Client: My target is the FAD assembly factor SdhE from Betaproteobacteria: MHADAPFRDTSVGDPSLEGLDGARALDERQHSRIRWRSRRGLLENDLFIQRFFQRHGEHLTVAHARGIYALMDLADNDLLDLLLERRDVPVTDHQDEARLVLALLRQS

My starting nanobody is: QLQLVESGGGLVQAGGSMRLSCAASRNTRHMLVGWHRQAPGKQRELVAKILLKSMYYADSVKGRFTISRDNTKNTVYLQMNSLKVEDTAVYYCAANDYMEQREYWGQGTQVTVSS

In silico complex, binder last:
């Protein structure tokens, strides 16, 4: 029996996150990169994302970053459906992290 | 509101083991929960923290301490092995609730390691 390779996350926009403990705080560069990478082209999505970073951006962990990148891999309309509570996060390697972040994004 | 209650502290010989428990008054599943400690005359320092299934440890305890979570009991544990006199401190449980943007602290439990 051989284990799958530890890296299978195509949603990782930041290779420096590979192998890190999820509870670890983001460093300054990781924080700046994820904010830049989370901008979208659909206004509704960008309003949710802007509010999220305004509220939570200074306290994000590696687990939050993995969740954010997983959600940012979605097409704009699919992400909007999640934000509007029309469906739940699909099964994925980072489903728990994506659900953690989605709950924070959905806040009014 | 969230109440955190630490237990399991006491006196232990160097080289020994001890498990601390942090019982929460409600579900902390999506919170960052951690253990901090404060030795006399020193600043409080992070020991370990857990978010979902992911853990982080201070270098001084890595390999000796293990944090874990039992969501069915709303309890976070700190297993402390190979204890040293330098581990003597009051140990505090803290939870960061991102939804409420609030930090909660327990009242602490004393751990004393004798040589």

Where does it sit?

Consultant: Against the target's loop from Asp21 to Ala25 and two largely helical stretches, Arg55 to His64 and Asp96 to Gln107. Numbering is sequential along each chain, with no antibody scheme. Every structure and effect on binding here is predicted by computer, not measured in a laboratory.

Client: Before I order His30→Asn, does it hurt binding?

Consultant: No, it is predicted to help greatly. This CDR1 position rests against the target's Leu100 before and after, so the contacts don't explain the gain; perhaps the smaller amide fits more comfortably. This candidate becomes the incumbent, the best design so far, on which further replacements are made.

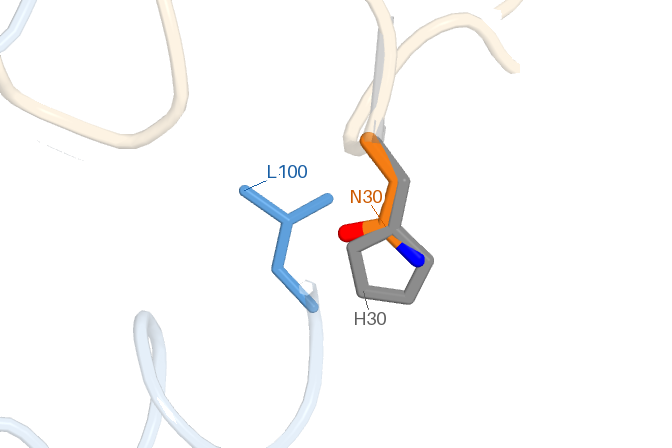
His30→Asn beside the target's Leu100, with the old side chain gray, the new one orange and target residues blue. In every panel, a dashed line is a polar contact in that particular model; the discussion ignores those that don't recur across predictions.

Client: Where does Lys49→Asp stand relative to the incumbent?

Consultant: Far behind in predicted binding. Lys49 in CDR2 lies against the target's Ala23, and with aspartate the nanobody cannot be placed reliably. Lost reach or reversed charge could be responsible. Lysine stays.

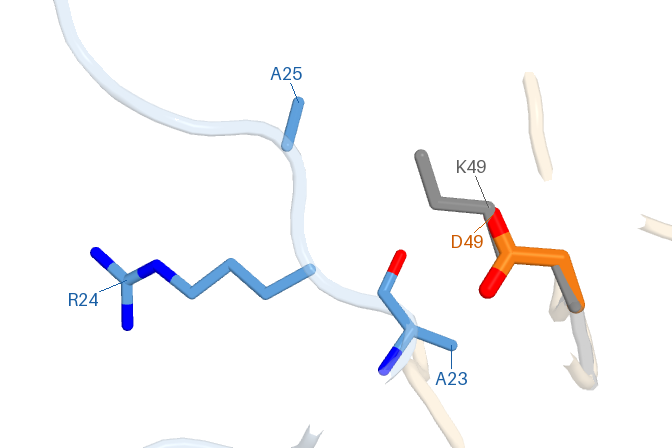
Lys49→Asp, laid onto the earlier design's pose, near the target's Ala23, Arg24 and Ala25.

Client: Would Tyr98→Arg be a step backward?

Consultant: Yes, modelled binding worsens sharply. Tyr98 in CDR3 nestles among the target's His59, His64 and Leu104, and hydrogen-bonds to the backbone of His59. Arginine yields no dependable complex, suggesting that a flexible, charged chain is a poor substitute for a ring here.

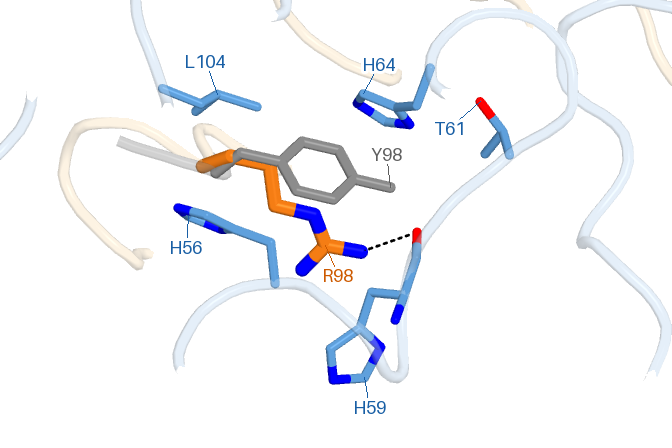
Tyr98→Arg among the target's His59, His64 and Leu104.

Client: If I order Ile50→His, does binding suffer?

Consultant: Yes, it is expected to. Either residue only grazes the target's Ala23, but with histidine the neighboring binder residue Lys49 loses its contact there. The cost may be indirect, with isoleucine helping to position CDR2.

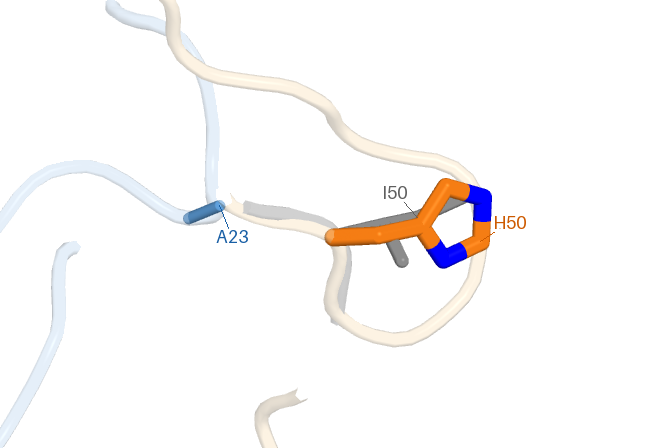
Ile50→His near the target's Ala23.

Client: How does Met55→Arg compare with the incumbent?

Consultant: Level, by prediction. Both side chains merely brush the target's Asp21 and Ala23. A salt bridge appears elsewhere, between the binder's Arg29 and the target's Asp96, without a net benefit, so the replacement is not kept.

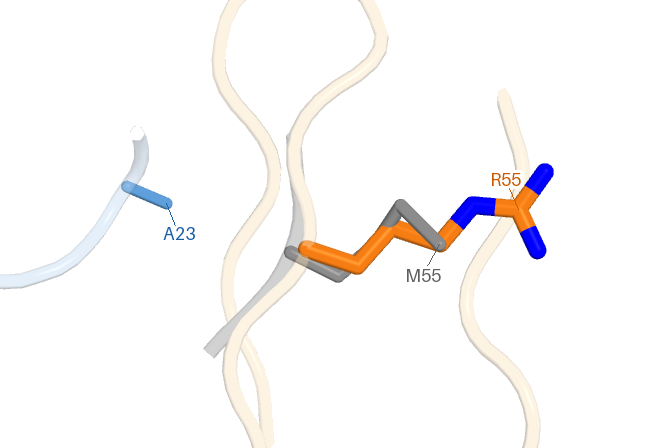
Met55→Arg near the target's Ala23.

Client: Would Met99→Arg together with Gln101→Glu set the binder back?

Consultant: Yes, predicted binding falls steeply. Met99 lies along the target's Ala103, Leu104 and Gln107, its backbone hydrogen-bonding to Gln107, while Gln101 leans on the target's Arg55 and His56. With both replaced, no convincing arrangement emerges. Putting a charge against a nonpolar patch is a plausible cause, but I cannot separate the two effects.

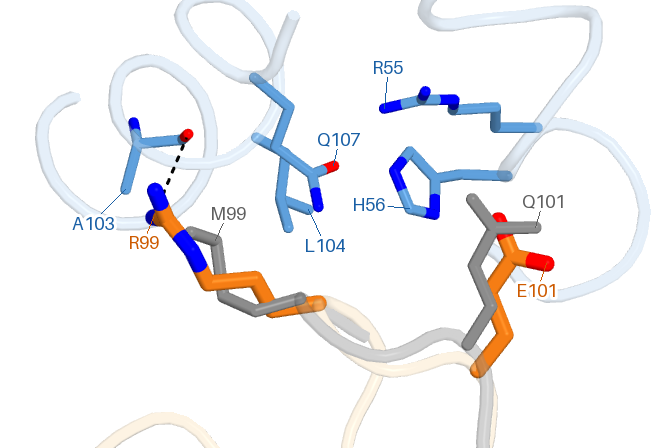
Met99→Arg and Gln101→Glu with the target's Arg55, His56, Ala103, Leu104 and Gln107.

Client: Before Met55→Thr goes on the order sheet, does it do any harm?

Consultant: No, it improves computed binding. Threonine still only skims the target's loop, now including Gly22. Nearby, the binder's Leu52 gains contact with the target's Leu100, while its Leu51 leaves the target's Ala23 and Ala63. The short, branched side chain may let CDR2 settle differently. Thr55 joins Asn30 in the incumbent.

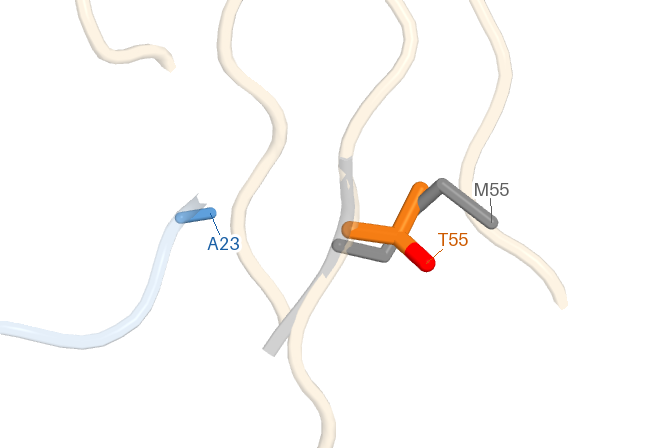
Met55→Thr near the target's Ala23.

Client: Where does a candidate with Thr55→Arg and Met99→Gln stand?

Consultant: Far behind, as modelled. Position 55 remains at the fringe, and the binder's Leu51 returns to the target's Ala23 and Ala63, while its Tyr56 loses the target's Asp21. Gln99 keeps the contact with the target's Leu104 and the backbone hydrogen bond to Gln107, but no longer packs against Gln107. Giving up threonine and making position 99 more polar may both contribute.

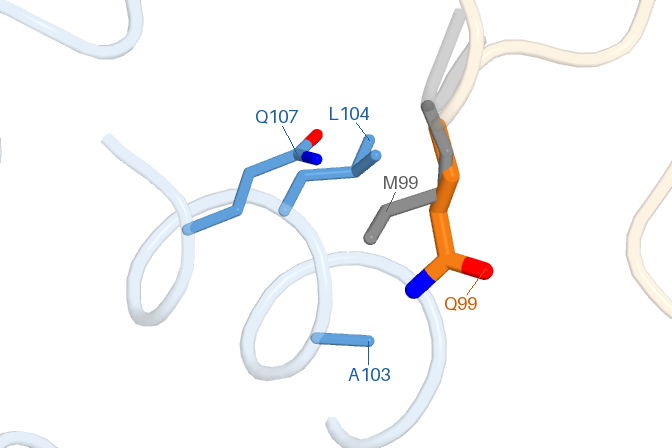
Met99→Gln beside the target's Ala103, Leu104 and Gln107.

Client: Is Leu32→Lys with Ile50→Phe a step backward?

Consultant: Yes, a large one in the prediction. Both original residues hardly reach the target's Ala23, with Leu32 also grazing its Thr61, yet the candidate has no trustworthy placement. Added charge or bulk may disturb the nanobody's own packing, though neither replacement can be singled out.

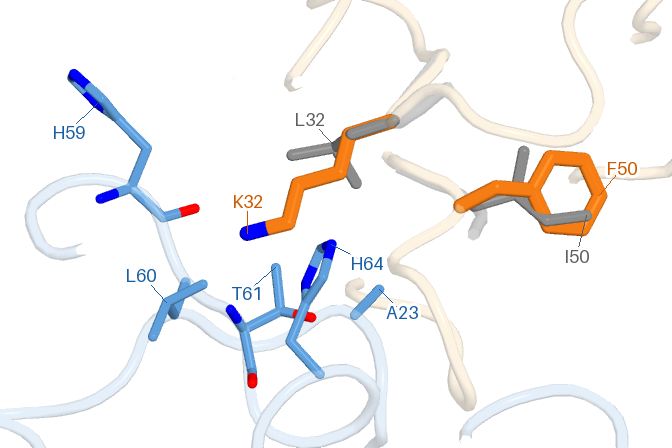
Leu32→Lys and Ile50→Phe, laid onto the earlier design's pose, near the target's Ala23, His59, Thr61 and His64.

Client: Would ordering Arg29→Leu cost me any binding?

Consultant: No, it is predicted to be essentially neutral. In the incumbent, Arg29 forms a salt bridge with the target's Asp96, whereas leucine makes no lasting contact. That bridge seems to add little, as is common when water competes for the charges. Arg29 stays.

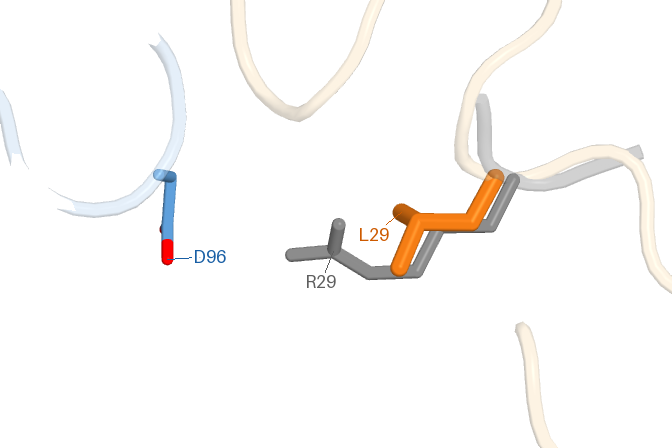
Arg29→Leu near the target's Asp96.

Client: How does Lys49→Val rank against the incumbent?

Consultant: Far below it in expected binding. Valine still meets the target's Ala23. The binder's Leu32 and Leu51 gain contacts with the target's Thr61 and Ala23 respectively, while its Leu52 loses the target's Leu100. Since aspartate also fares badly, I infer that lysine's length or positive charge matters beyond simply touching Ala23.

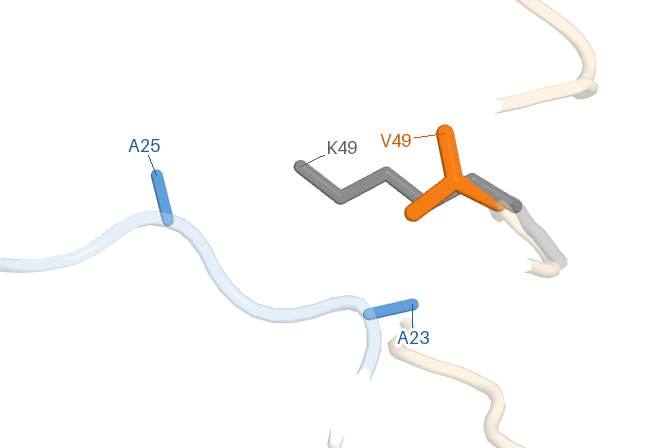
Lys49→Val beside the target's Ala23 and Ala25.

Client: Would Gln101→Lys move the binder backward?

Consultant: Yes, computed binding is much worse. Glutamine rests on the target's Arg55 and His56. Lysine loses His56 but stays against Arg55 and hydrogen-bonds to its backbone. Bringing two positive charges together may cost more than that bond returns.

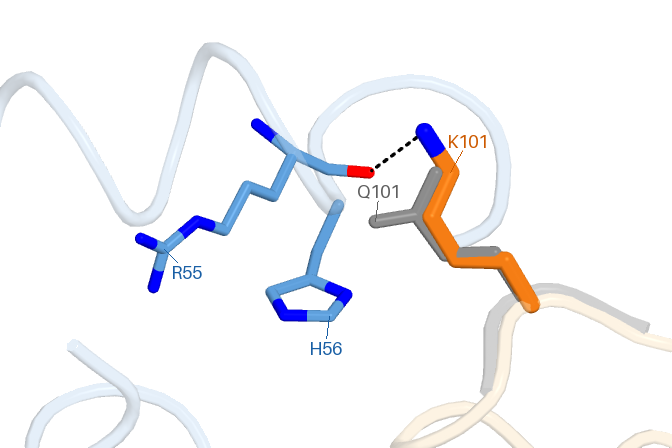
Gln101→Lys beside the target's Arg55 and His56.

Client: Before I order Ser54→Asn with Asn96→Tyr, does the pair hurt?

Consultant: No, the prediction is that it helps. Ser54 touches only the target's Gly22; asparagine also reaches Ala23 and Ala63 and hydrogen-bonds to Glu97. The binder's Asn96 has no stable partner, whereas the larger tyrosine lies against the target's His59 and hydrogen-bonds to it.

The binder also gains hydrogen bonds from its Thr55 backbone and its Gln101 to the target's backbone at Ala23 and Arg55 respectively, though its Leu51 loses the target's Thr61. Either replacement could supply the benefit, and both enter the incumbent.

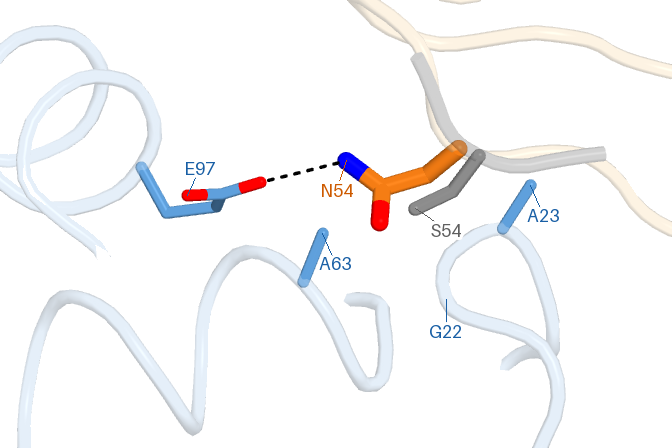
Ser54→Asn among the target's Gly22, Ala23, Ala63 and Glu97.

Client: Where does Gln101→Gly stand?

Consultant: About level in modelled binding. Glycine gives up the hydrogen bond to the target's Arg55 and the packing against Arg55 and His56, so these appear dispensable. That suggests lysine's trouble here comes from what it introduces. The incumbent keeps glutamine.

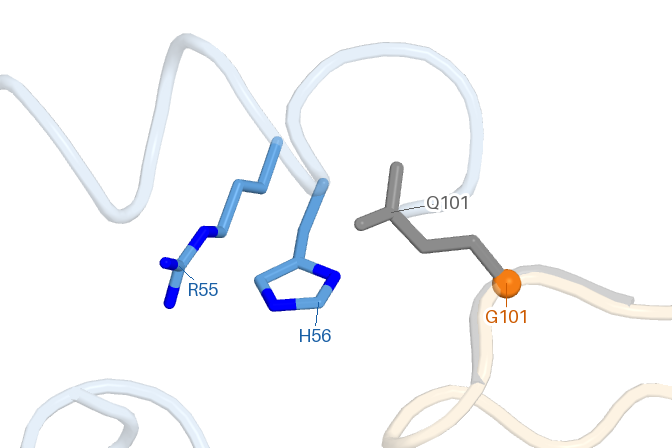
Gln101→Gly near the target's Arg55 and His56.

Client: Would Arg29→Thr be a step backward?

Consultant: No, the prediction is more like standing still. Threonine drops the salt bridge to the target's Asp96 and finds no steady substitute. As with leucine, the bridge looks optional, and the incumbent is unchanged.

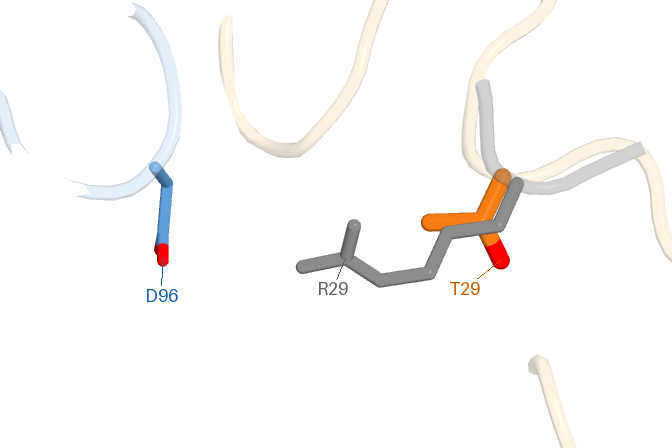
Arg29→Thr near the target's Asp96.

Client: If Leu52→Tyr goes on my order, does binding suffer?

Consultant: Yes, heavily, according to the prediction. Leu52 fits against the target's Asp96, Glu97 and Leu100. Tyrosine retains only Leu100, and the binder's Asn30 loses its own contact with that residue. The ring is probably too bulky to sit closely against this helix.

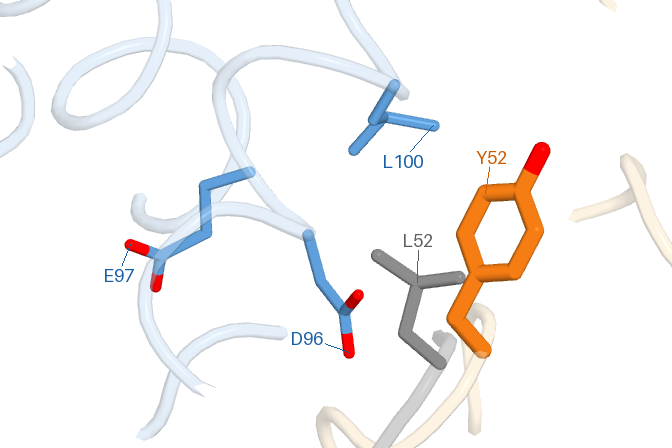
Leu52→Tyr beside the target's Asp96, Glu97 and Leu100.

Client: Where does Tyr98→His fall relative to the incumbent?

Consultant: Level with it in predicted binding. Histidine keeps the contacts with the target's His59, His64 and Leu104, including the hydrogen bond to the His59 backbone. Its own backbone adds a bond to the target's His56, while the binder's Tyr96 loses its bond to His59. Another ring apparently serves where arginine does not, but with no gain, Tyr98 stays.

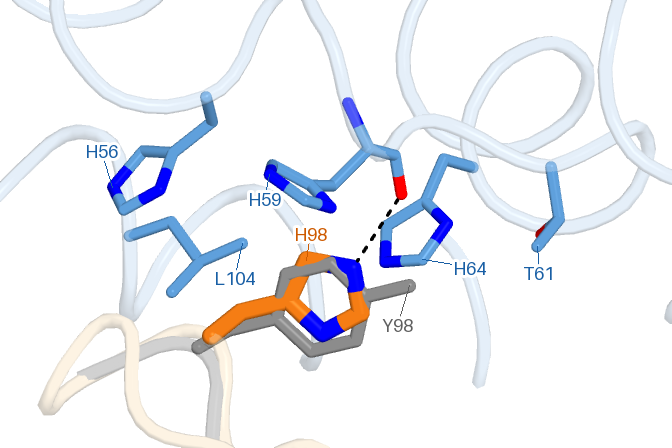
Tyr98→His among the target's His56, His59, His64 and Leu104.

Client: Which candidate ranks highest overall?

Consultant: The one carrying His30→Asn, Ser54→Asn, Met55→Thr and Asn96→Tyr. It is predicted to bind far better than the starting nanobody, and its interface is modelled with confidence. Its sequence is: QLQLVESGGGLVQAGGSMRLSCAASRNTRNMLVGWHRQAPGKQRELVAKILLKNTYYADSVKGRFTISRDNTKNTVYLQMNSLKVEDTAVYYCAAYDYMEQREYWGQGTQVTVSS

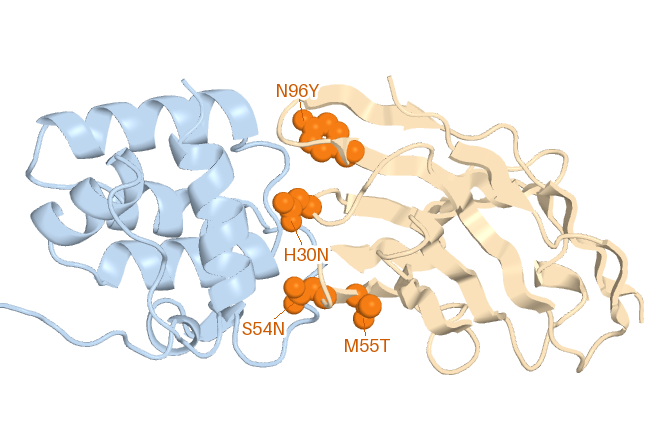
The whole final complex, with the target pale blue, the binder pale orange and side chains that differ from the start as orange spheres.

Client: So what does this target want from a binder?

Consultant: In CDR2, the predictions favor long, positive Lys49 beside the target's Ala23, and a moderately sized nonpolar residue, Leu52, against the helix bearing Leu100. Small, polar Asn30 is preferred to histidine beside that same leucine. Along the target's loop they favor compact Thr55, with the binder's Tyr56 also in contact, though never varied.

In CDR3, they favor a ring at position 98, tyrosine or histidine, among the target's His59, His64 and Leu104. Asn54 and Tyr96, both able to hydrogen-bond across the interface, are favored as a pair. Nonpolar Met99 looks worth keeping, although that evidence comes only from double replacements.

The binder's position 29 tolerates leucine or threonine, and 101 tolerates glycine, so a visible salt bridge or hydrogen bond need not matter. The predictions argue against aspartate or valine at 49, tyrosine at 52, arginine at 98 and lysine at 101. They also call for care with the binder's Ile50 and possibly Leu32, which scarcely meet the target but may support the residues that do.